Student: The target is a periplasmic heavy metal sensor.

Target sequence: MKTYLLTFLFVLAGCWFTPSIAQAQSKKNESISKEAFRKKQKDFIIREAGLTPKEANFFFPLYFELQDKKKLLTDDADAKRKKAMEQDLHERQYESAVNQILNAHVSLEKLEREYVEKYRKQLSNKKIFRIMIAEINFRKELIKSTRQ

Starting binder: DELRRAMLALLRLLLRILAVEIERTGSEEAQFQFYYTLQLMKDAYDIDDDDLDEIKERVLAAARAVPDEGDDDEDLLEEAIREVDRVRRERRR

The two are predicted to dock like this:
């Protein structure tokens, strides 16, 4: 998915002359857009979960650190899965691929649990629950029509 | 214009794939990519907010109607990318 999106954006940009400059420009634009997206995400969660400025200043550095770590795990797992799908593998290699998929799921849930423990250092479980509901509501608002 | 139509079809397919991923996993990266794709449609293809809302509605309906088989969606995405590349090459002649 990530590889296809990057390839797609490169084709859309129509950059013929300097592919490495086009790649750098695309990554710069994506980084700026991600900061804007995360501001929307942050503002929504603050409002929906009722975070004070102190709570927000504590929570969001950890929250975005978690998201970055989850992306790295997911990207690695996706790359390995795709490579295995494009080959006629030996049975032992298929066993390894199956275990890698299962281990990736376990690692993602374990990582989430680890960060919830970090949140608990300054946030109540009630507040953490409200944040989790706000995350769900943000995803729903992102993909649904704004006109209803 | 064949190229514009092919590109918009590709973007709508990408939105559908991302919407499925968002609903299944809640992935922040998938949420970002969905957001970014909508911005691209708006900025590069002059799709206004009303049309974007209609596209999102159709994409979500299509995503919920099709059984969740992510590998088939990725194959369809690759085919759409190749079609765009074919159209671009033909226009350069």
């Amino acid at each position: 998915m990530k590889t296809y999106l990057l390839t797609f954006l490169f084709v859309l940009a129509g950059c013929w002359f300097t592919p490495s400059i086009a790649q750098a420009q695309s990554k710069k634009n994506e980084s700026i857009s991600k900061e804007a997206f995360r501001k929307k995400q942050k503002d929504f969660i603050i409002r929906e979960a009722g975070l004070t400025p102190k709570e927000a200043n504590f929570f969001f550095p950890l929250y975005f650190e978690l998201q970055d770590k989850k992306k790295l795990l997911t990207d690695d797992a996706d790359a390995k899965r795709k490579k295995a799908m494009e080959q006629d593998l030996h049975e032992r290699q298929y066993e390894s691929a199956v275990n890698q998929i299962l281990n990736a799921h376990v690692s993602l849930e374990k990582l989430e649990r680890e960060y919830v423990e970090k949140y608990r250092k300054q946030l109540s479980n009630k507040k953490i629950f409200r944040i989790m509901i706000a995350e769900i509501n943000f995803r729903k608002e992102l993909i649904k029509s704004t006109r209803q | 214009d064949e190229l514009r139509r092919a590109m918009l079809a590709l973007l709508r397919l990408l939105l559908r794939i991302l919407a499925v991923e968002i609903e299944r996993t809640g992935s922040e990266e998938a949420q970002f990519q969905f957001y970014y794709t909508l911005q691209l449609m708006k900025d590069a293809y002059d799709i206004d907010d009303d049309d974007l809302d209609e596209i999102k509605e159709r994409v979500l309906a299509a995503a919920r109607a099709v059984p969740d088989e992510g590998d088939d969606d990725e194959d369809l995405l690759e085919e759409a990318i190749r079609e765009v590349d074919r159209v671009r090459r033909e226009r350069r002649r």

Tutor: All structures and binding outcomes here are predicted by computation, not measured.

Student: The first trial swaps Q31D/Y45F/E74F into the binder. Q31 rests against target F37, R139 and L142; the others make only glancing contact. What happens?

Tutor: By the model, binding becomes far less likely, so the start remains the incumbent. No reliable pose emerges; aspartate may be too short and charged for that partly hydrophobic patch.

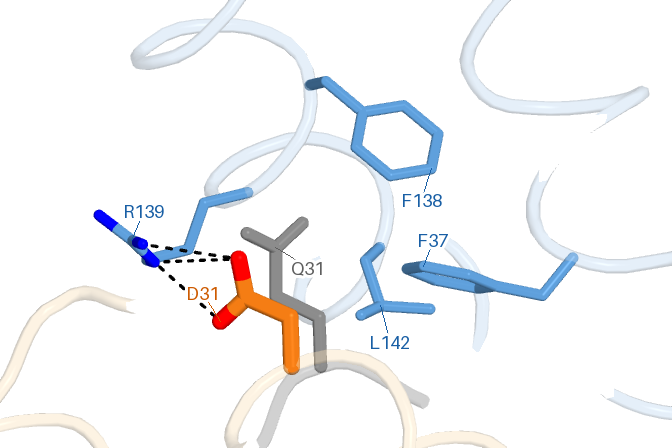
Q31D beside target F37, R139 and L142, with the old side chain gray, the new orange and the target's residues blue. Throughout, dashed lines are the polar contacts of just the one model drawn; a bond that most other predictions lack is treated as absent in the text.

Student: What about Y35F/Y45F/L60I/L77A? Binder Y35 touches target F37 and K40, and binder L60 touches target I143.

Tutor: This is less likely to bind, by the model. Binder F35 loses target K40, while binder I60 adds target K144. The pose shifts, and no single swap can be blamed.

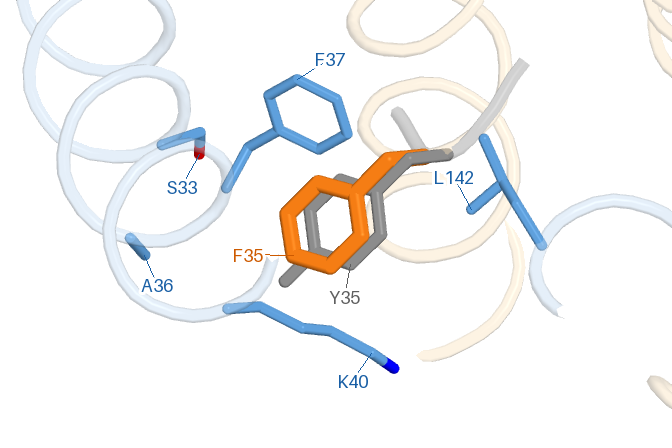
Y35F near target A36, F37 and K40.

Student: And I22E/E29R/F32V/Y35N? The old residues contact target R139, I143 and the helix around F37, with a salt bridge to target K34.

Tutor: The model finds binding far less likely and cannot place the binder confidently. Removing two rings and an isoleucine plausibly strips away too much packing.

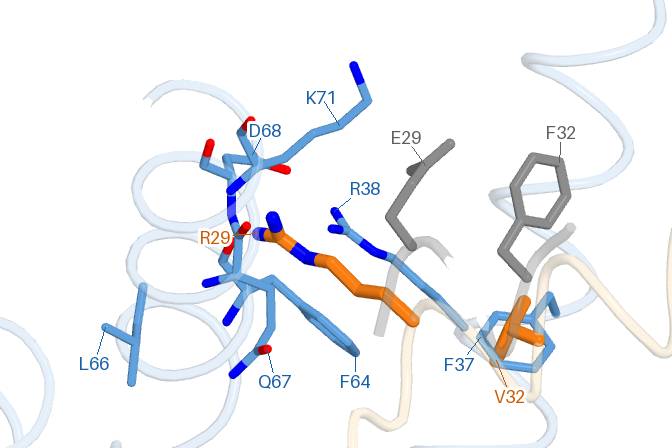
E29R/F32V laid onto the earlier pose, near target F37, Q67 and K71.

Student: In E28H/F32M/Y35F, all three old residues touch target F37, and binder E28 forms a salt bridge with target R38. The result?

Tutor: Less likely to bind, the model says. Binder H28 hydrogen-bonds to target Q41, but salt bridges to target R38 and K34 vanish, and binder M32 covers less of the helix. Those losses may outweigh the gains.

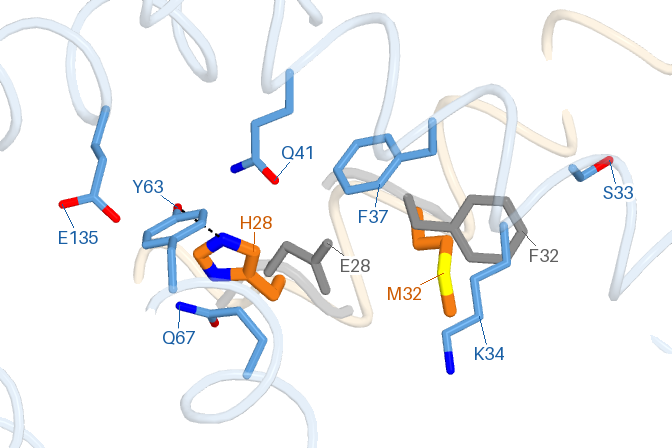
E28H/F32M with target K34, F37 and Q41.

Student: How does L14I/Y45F/D53N fare? Binder D53, in helix 3, hydrogen-bonds to target T146 and touches R147.

Tutor: Its modelled chance of binding falls. Binder N53 merely grazes target S145, so the lost hydrogen bond may contribute, although binder I14 reaches target L9.

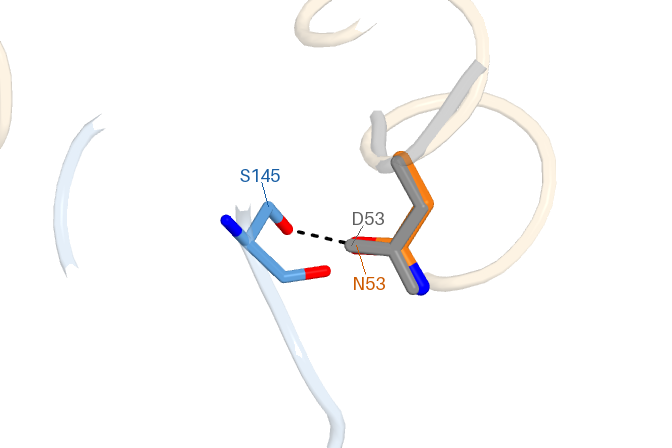
D53N near target S145, with the old binder laid onto the new pose.

Student: E23L/F32Q/D53N changes that residue again, plus binder E23, against target I143, and binder F32, across target E30, S33, K34 and F37. What follows?

Tutor: Binding is predicted to be far less likely, with no dependable pose. Glutamine may be a poor substitute for the ring's broad surface.

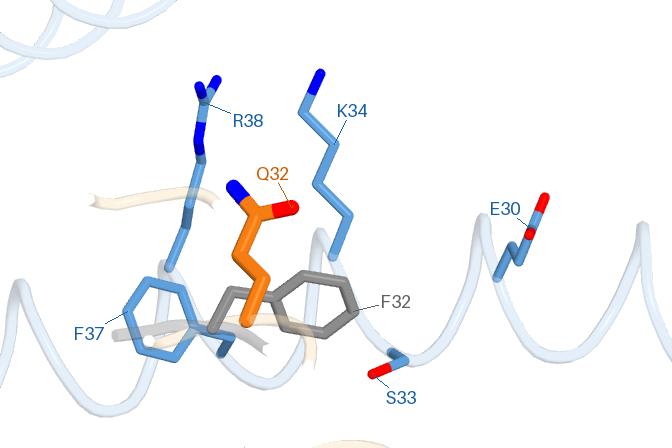
F32Q among target E30, S33, K34 and F37.

Student: And M7F/F32R/Q33I/V84F? Besides that ring's contacts, binder M7 touches target L12, and binder Q33 hydrogen-bonds to target E30.

Tutor: By the model, it is about as likely to bind, and the incumbent stays. In a different pose, binder R32 lies against target K34 and F37, and binder I33 finds target L12. Rearrangement may compensate for the missing ring.

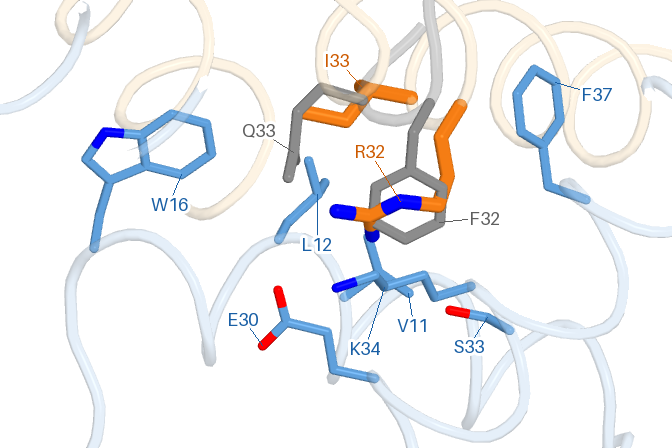
F32R/Q33I with target L12, K34 and F37.

Student: What of L10F/Y45R/K56L? Binder L10 touches target F8, and binder K56 hydrogen-bonds to the target backbone at L142 and K144.

Tutor: The predicted likelihood is essentially unchanged, and nothing is kept. Binder F10 moves to target L5 and L9, and binder L56 to target A13. Hydrophobic packing perhaps offsets the lost bonds.

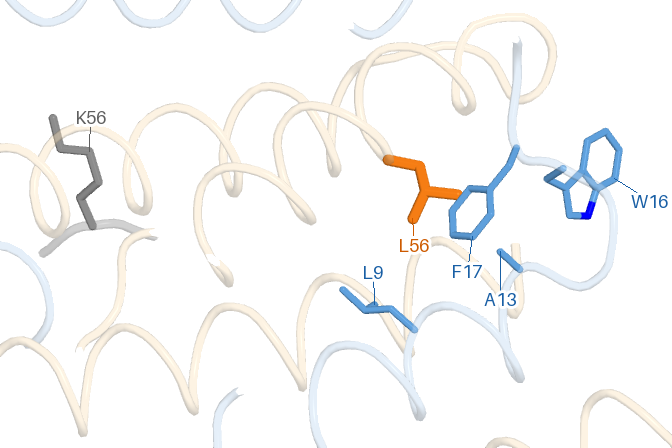
K56L near target L9, A13 and W16, with the old binder laid onto the new pose.

Student: E28S/E29Y/F32S/Y36Q replaces helix 2 residues that form salt bridges with target R38 and K34 and cover F37 and S33. How does it do?

Tutor: It is far less likely to bind, by the model. Without a trustworthy pose, we can only suspect the combined loss of charge pairing and aromatic packing.

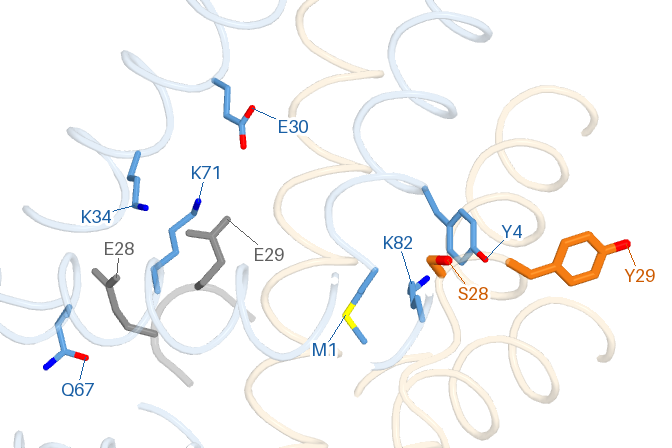
E28S/E29Y laid onto the earlier pose, near target K34, Q67 and K71.

Student: And D53S/E74N/R88A? The aspartate bonds to target T146; the others brush target M1, V11 and W16.

Tutor: The model sees no real difference, so the incumbent holds. Binder S53 makes a backbone hydrogen bond with target S145, possibly replacing the old link.

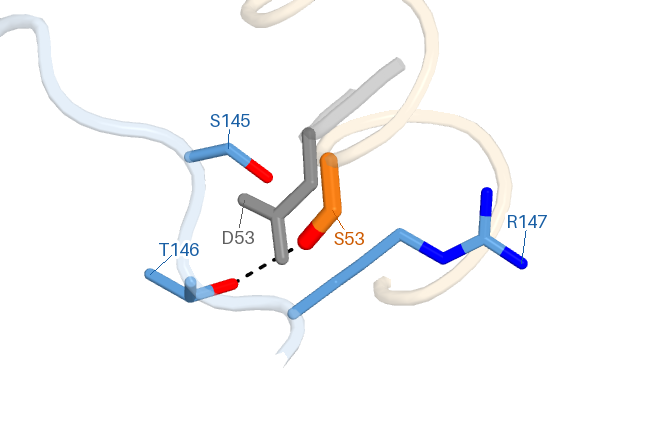
D53S beside target S145, T146 and R147.

Student: What about E28A/D53L/R92A? The two acids engage target R38, Q41 and T146, among others; the arginine has no steady partner.

Tutor: Binding is less likely, by the model. Binder A28 retains only target Q67, and binder L53 disengages, probably because neither side chain can replace the polar contacts.

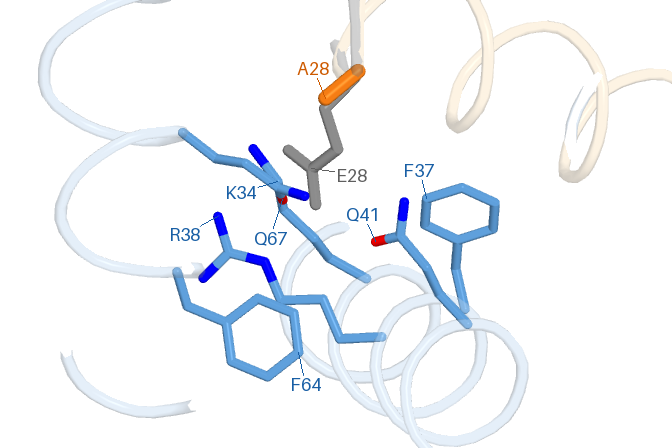
E28A near target R38, Q41 and Q67.

Student: In Q31E/F34H/D71W/V84M, binder Q31 meets target F37, R139 and L142, and binder F34 meets target L142 and I143. The verdict?

Tutor: Far less likely to bind, according to the model, even though binder E31 gains a salt bridge to target R139. The pose changes and binder H34 loses target I143. Burying more polar groups may cost more than the bridge returns.

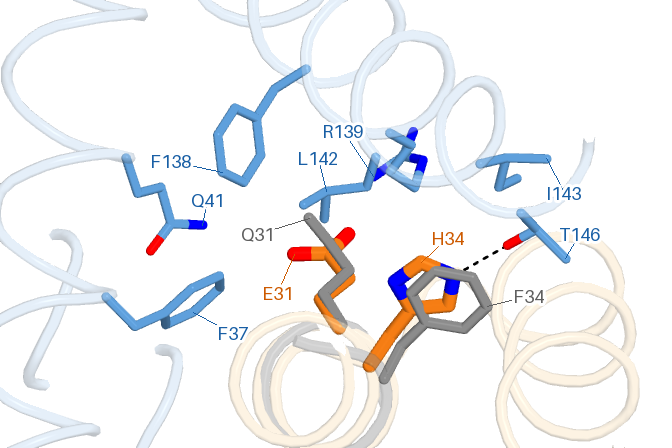
Q31E/F34H with target F37, R139, L142 and I143.

Student: And L10Y/E21S/Y45F/D50N? Only the leucine, against target F8, makes substantial contact.

Tutor: The model rates it less likely to bind. None of the new residues holds a steady contact, and binder K56 loses its bond to target L142. The shifted pose may be responsible.

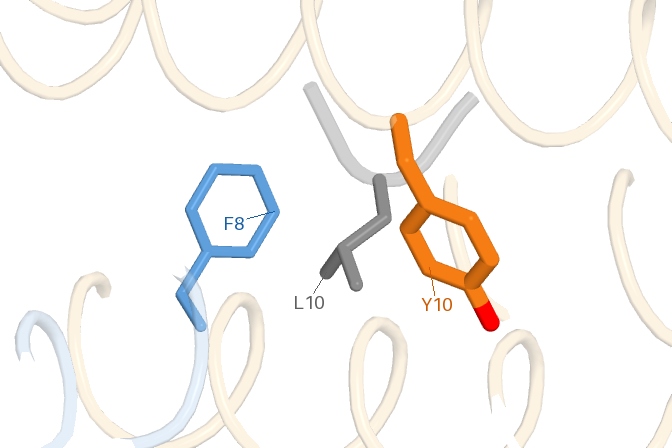
L10Y beside target F8.

Student: L10M/L11M/F32E/L40I replaces leucines touching target F8 and L12, and the ring spanning target E30 to F37. What happens?

Tutor: Predicted binding becomes far less likely. All three leucine positions disengage, and binder E32 keeps only target K34 and F37. Lost hydrophobic surface is a plausible cause.

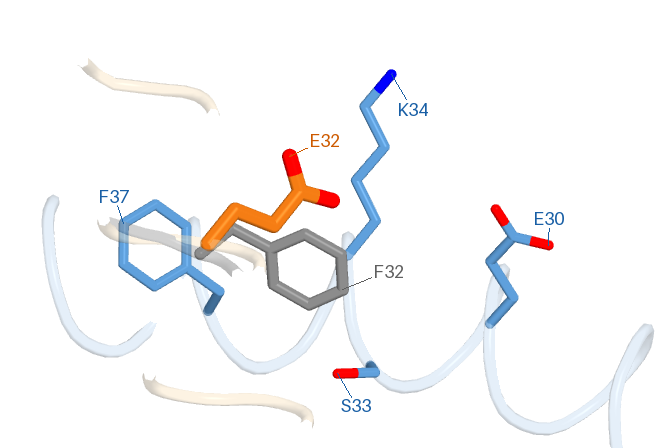
F32E among target E30, S33, K34 and F37.

Student: How about E21F/E23F/Q31S/R92L? Binder E23 leans on target I143, and binder Q31 on target F37, R139 and L142.

Tutor: By the model, this is far less likely to bind than the start, still the incumbent. Binder F23 adds target R139 and K140, but binder S31 keeps only target F37. Serine seems too short to span the patch.

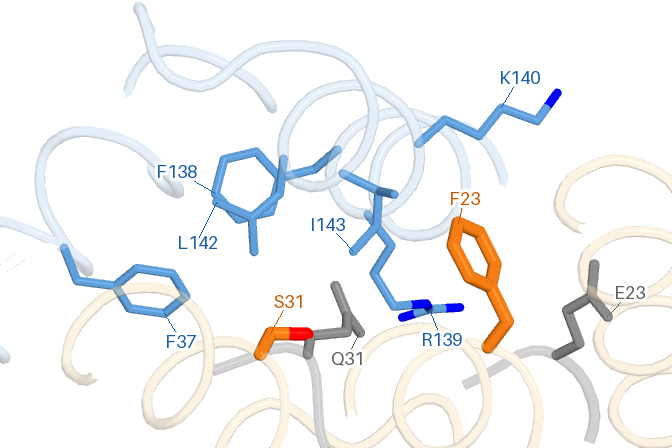
E23F/Q31S near target F37, R139, K140 and I143.

Student: And E28N/Y35F/Q39E? Binder E28 pairs with target R38, binder Y35 touches target F37 and K40, and binder Q39 has no steady partner.

Tutor: It is more likely to bind, by the model, and becomes the incumbent. Binder N28 and E39 hydrogen-bond to target Q41 and S33 respectively, and binder F35 adds target A36. These may help together, but F35 and a bond to target Q41 also appeared in a losing trial, so neither guarantees a gain.

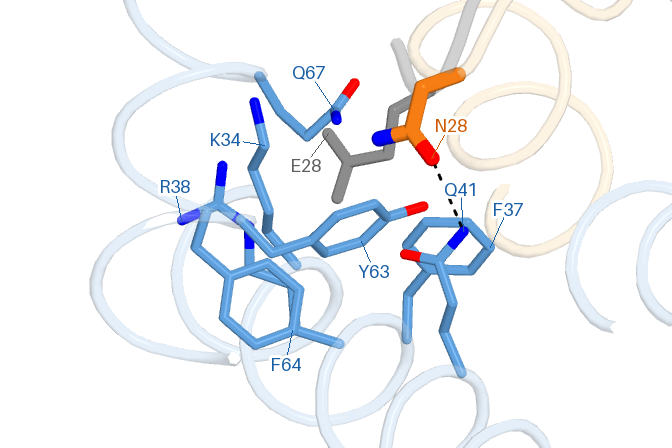
E28N near target R38, Q41 and Q67.

Student: What does E29D/Q33K/D68G do to that design? Binder E29 pairs with target K34 but sits near target E30. The glutamine also grazes E30, and the loop aspartate touches target M85.

Tutor: The model makes binding more likely, and these swaps carry forward. Binder D29 pairs with target K71, away from E30, perhaps easing repulsion. Yet it now nears target D75, and binder K33 nears target K71, both like-charge pairs, so the contacts explain this only partly.

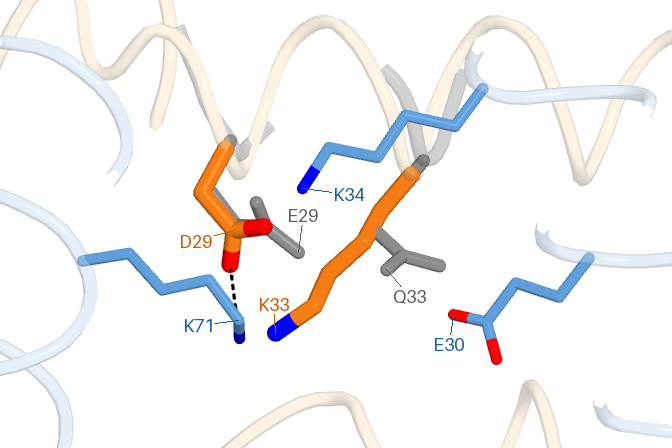
E29D/Q33K with target E30, K34 and K71.

Student: And F34L/D48P/E57P/R58D? Binder F34 touches target L142, I143 and T146, and binder R58 touches target N29; the two old acids lack steady contacts.

Tutor: This is more likely to bind, by the model, and takes over as incumbent. Binder P57 rests on target A22 and makes a backbone hydrogen bond with S26, while binder D58 hydrogen-bonds to target S26 and N29. This foothold may outweigh binder L34's loss of target I143.

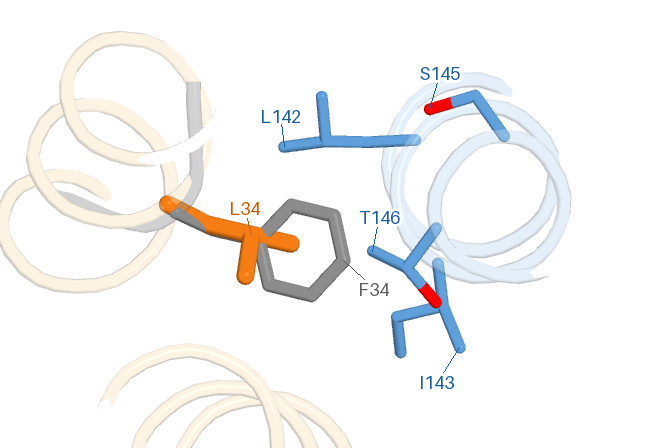
F34L beside target L142, I143 and T146.

Student: Which design is best overall?

Tutor: The one carrying E28N/E29D/Q33K/F34L/Y35F/Q39E/D48P/E57P/R58D/D68G. By the model, it is far more likely to bind than the start, with a confidently predicted interface.

Final binder: DELRRAMLALLRLLLRILAVEIERTGSNDAQFKLFYTLELMKDAYDIPDDDLDEIKPDVLAAARAVPGEGDDDEDLLEEAIREVDRVRRERRR

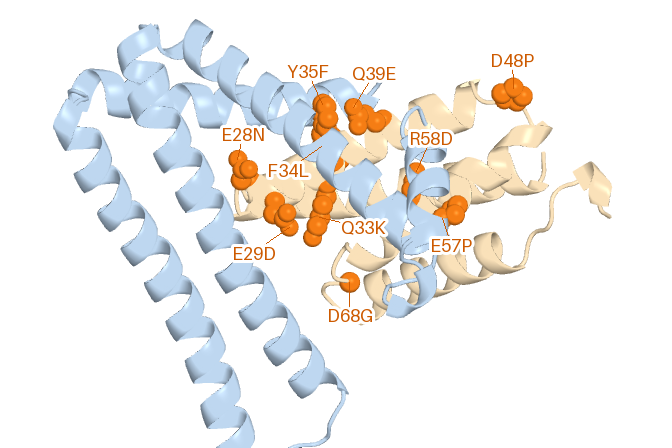
The final complex, target pale blue and binder pale orange, with side chains that differ from the start as orange spheres.

Student: So what does this target want?

Tutor: The predictions favor binder helix 2 lying against target F37 and L142, with glutamine at binder position 31, phenylalanines at 32 and 35, and a hydrophobic side chain at 34. Binder I22 and E23 cover target I143 alongside.

Around that core, they favor matched polar groups: binder N28 for target Q41, binder D29 for target K71, binder E39 for target S33, and binder P57 and D58 for the target helix around S26.

They disfavor shortening or charging binder position 31, putting small or acidic residues at 32, and removing several packing residues together. Because swaps always come in groups, each of these preferences is an inference.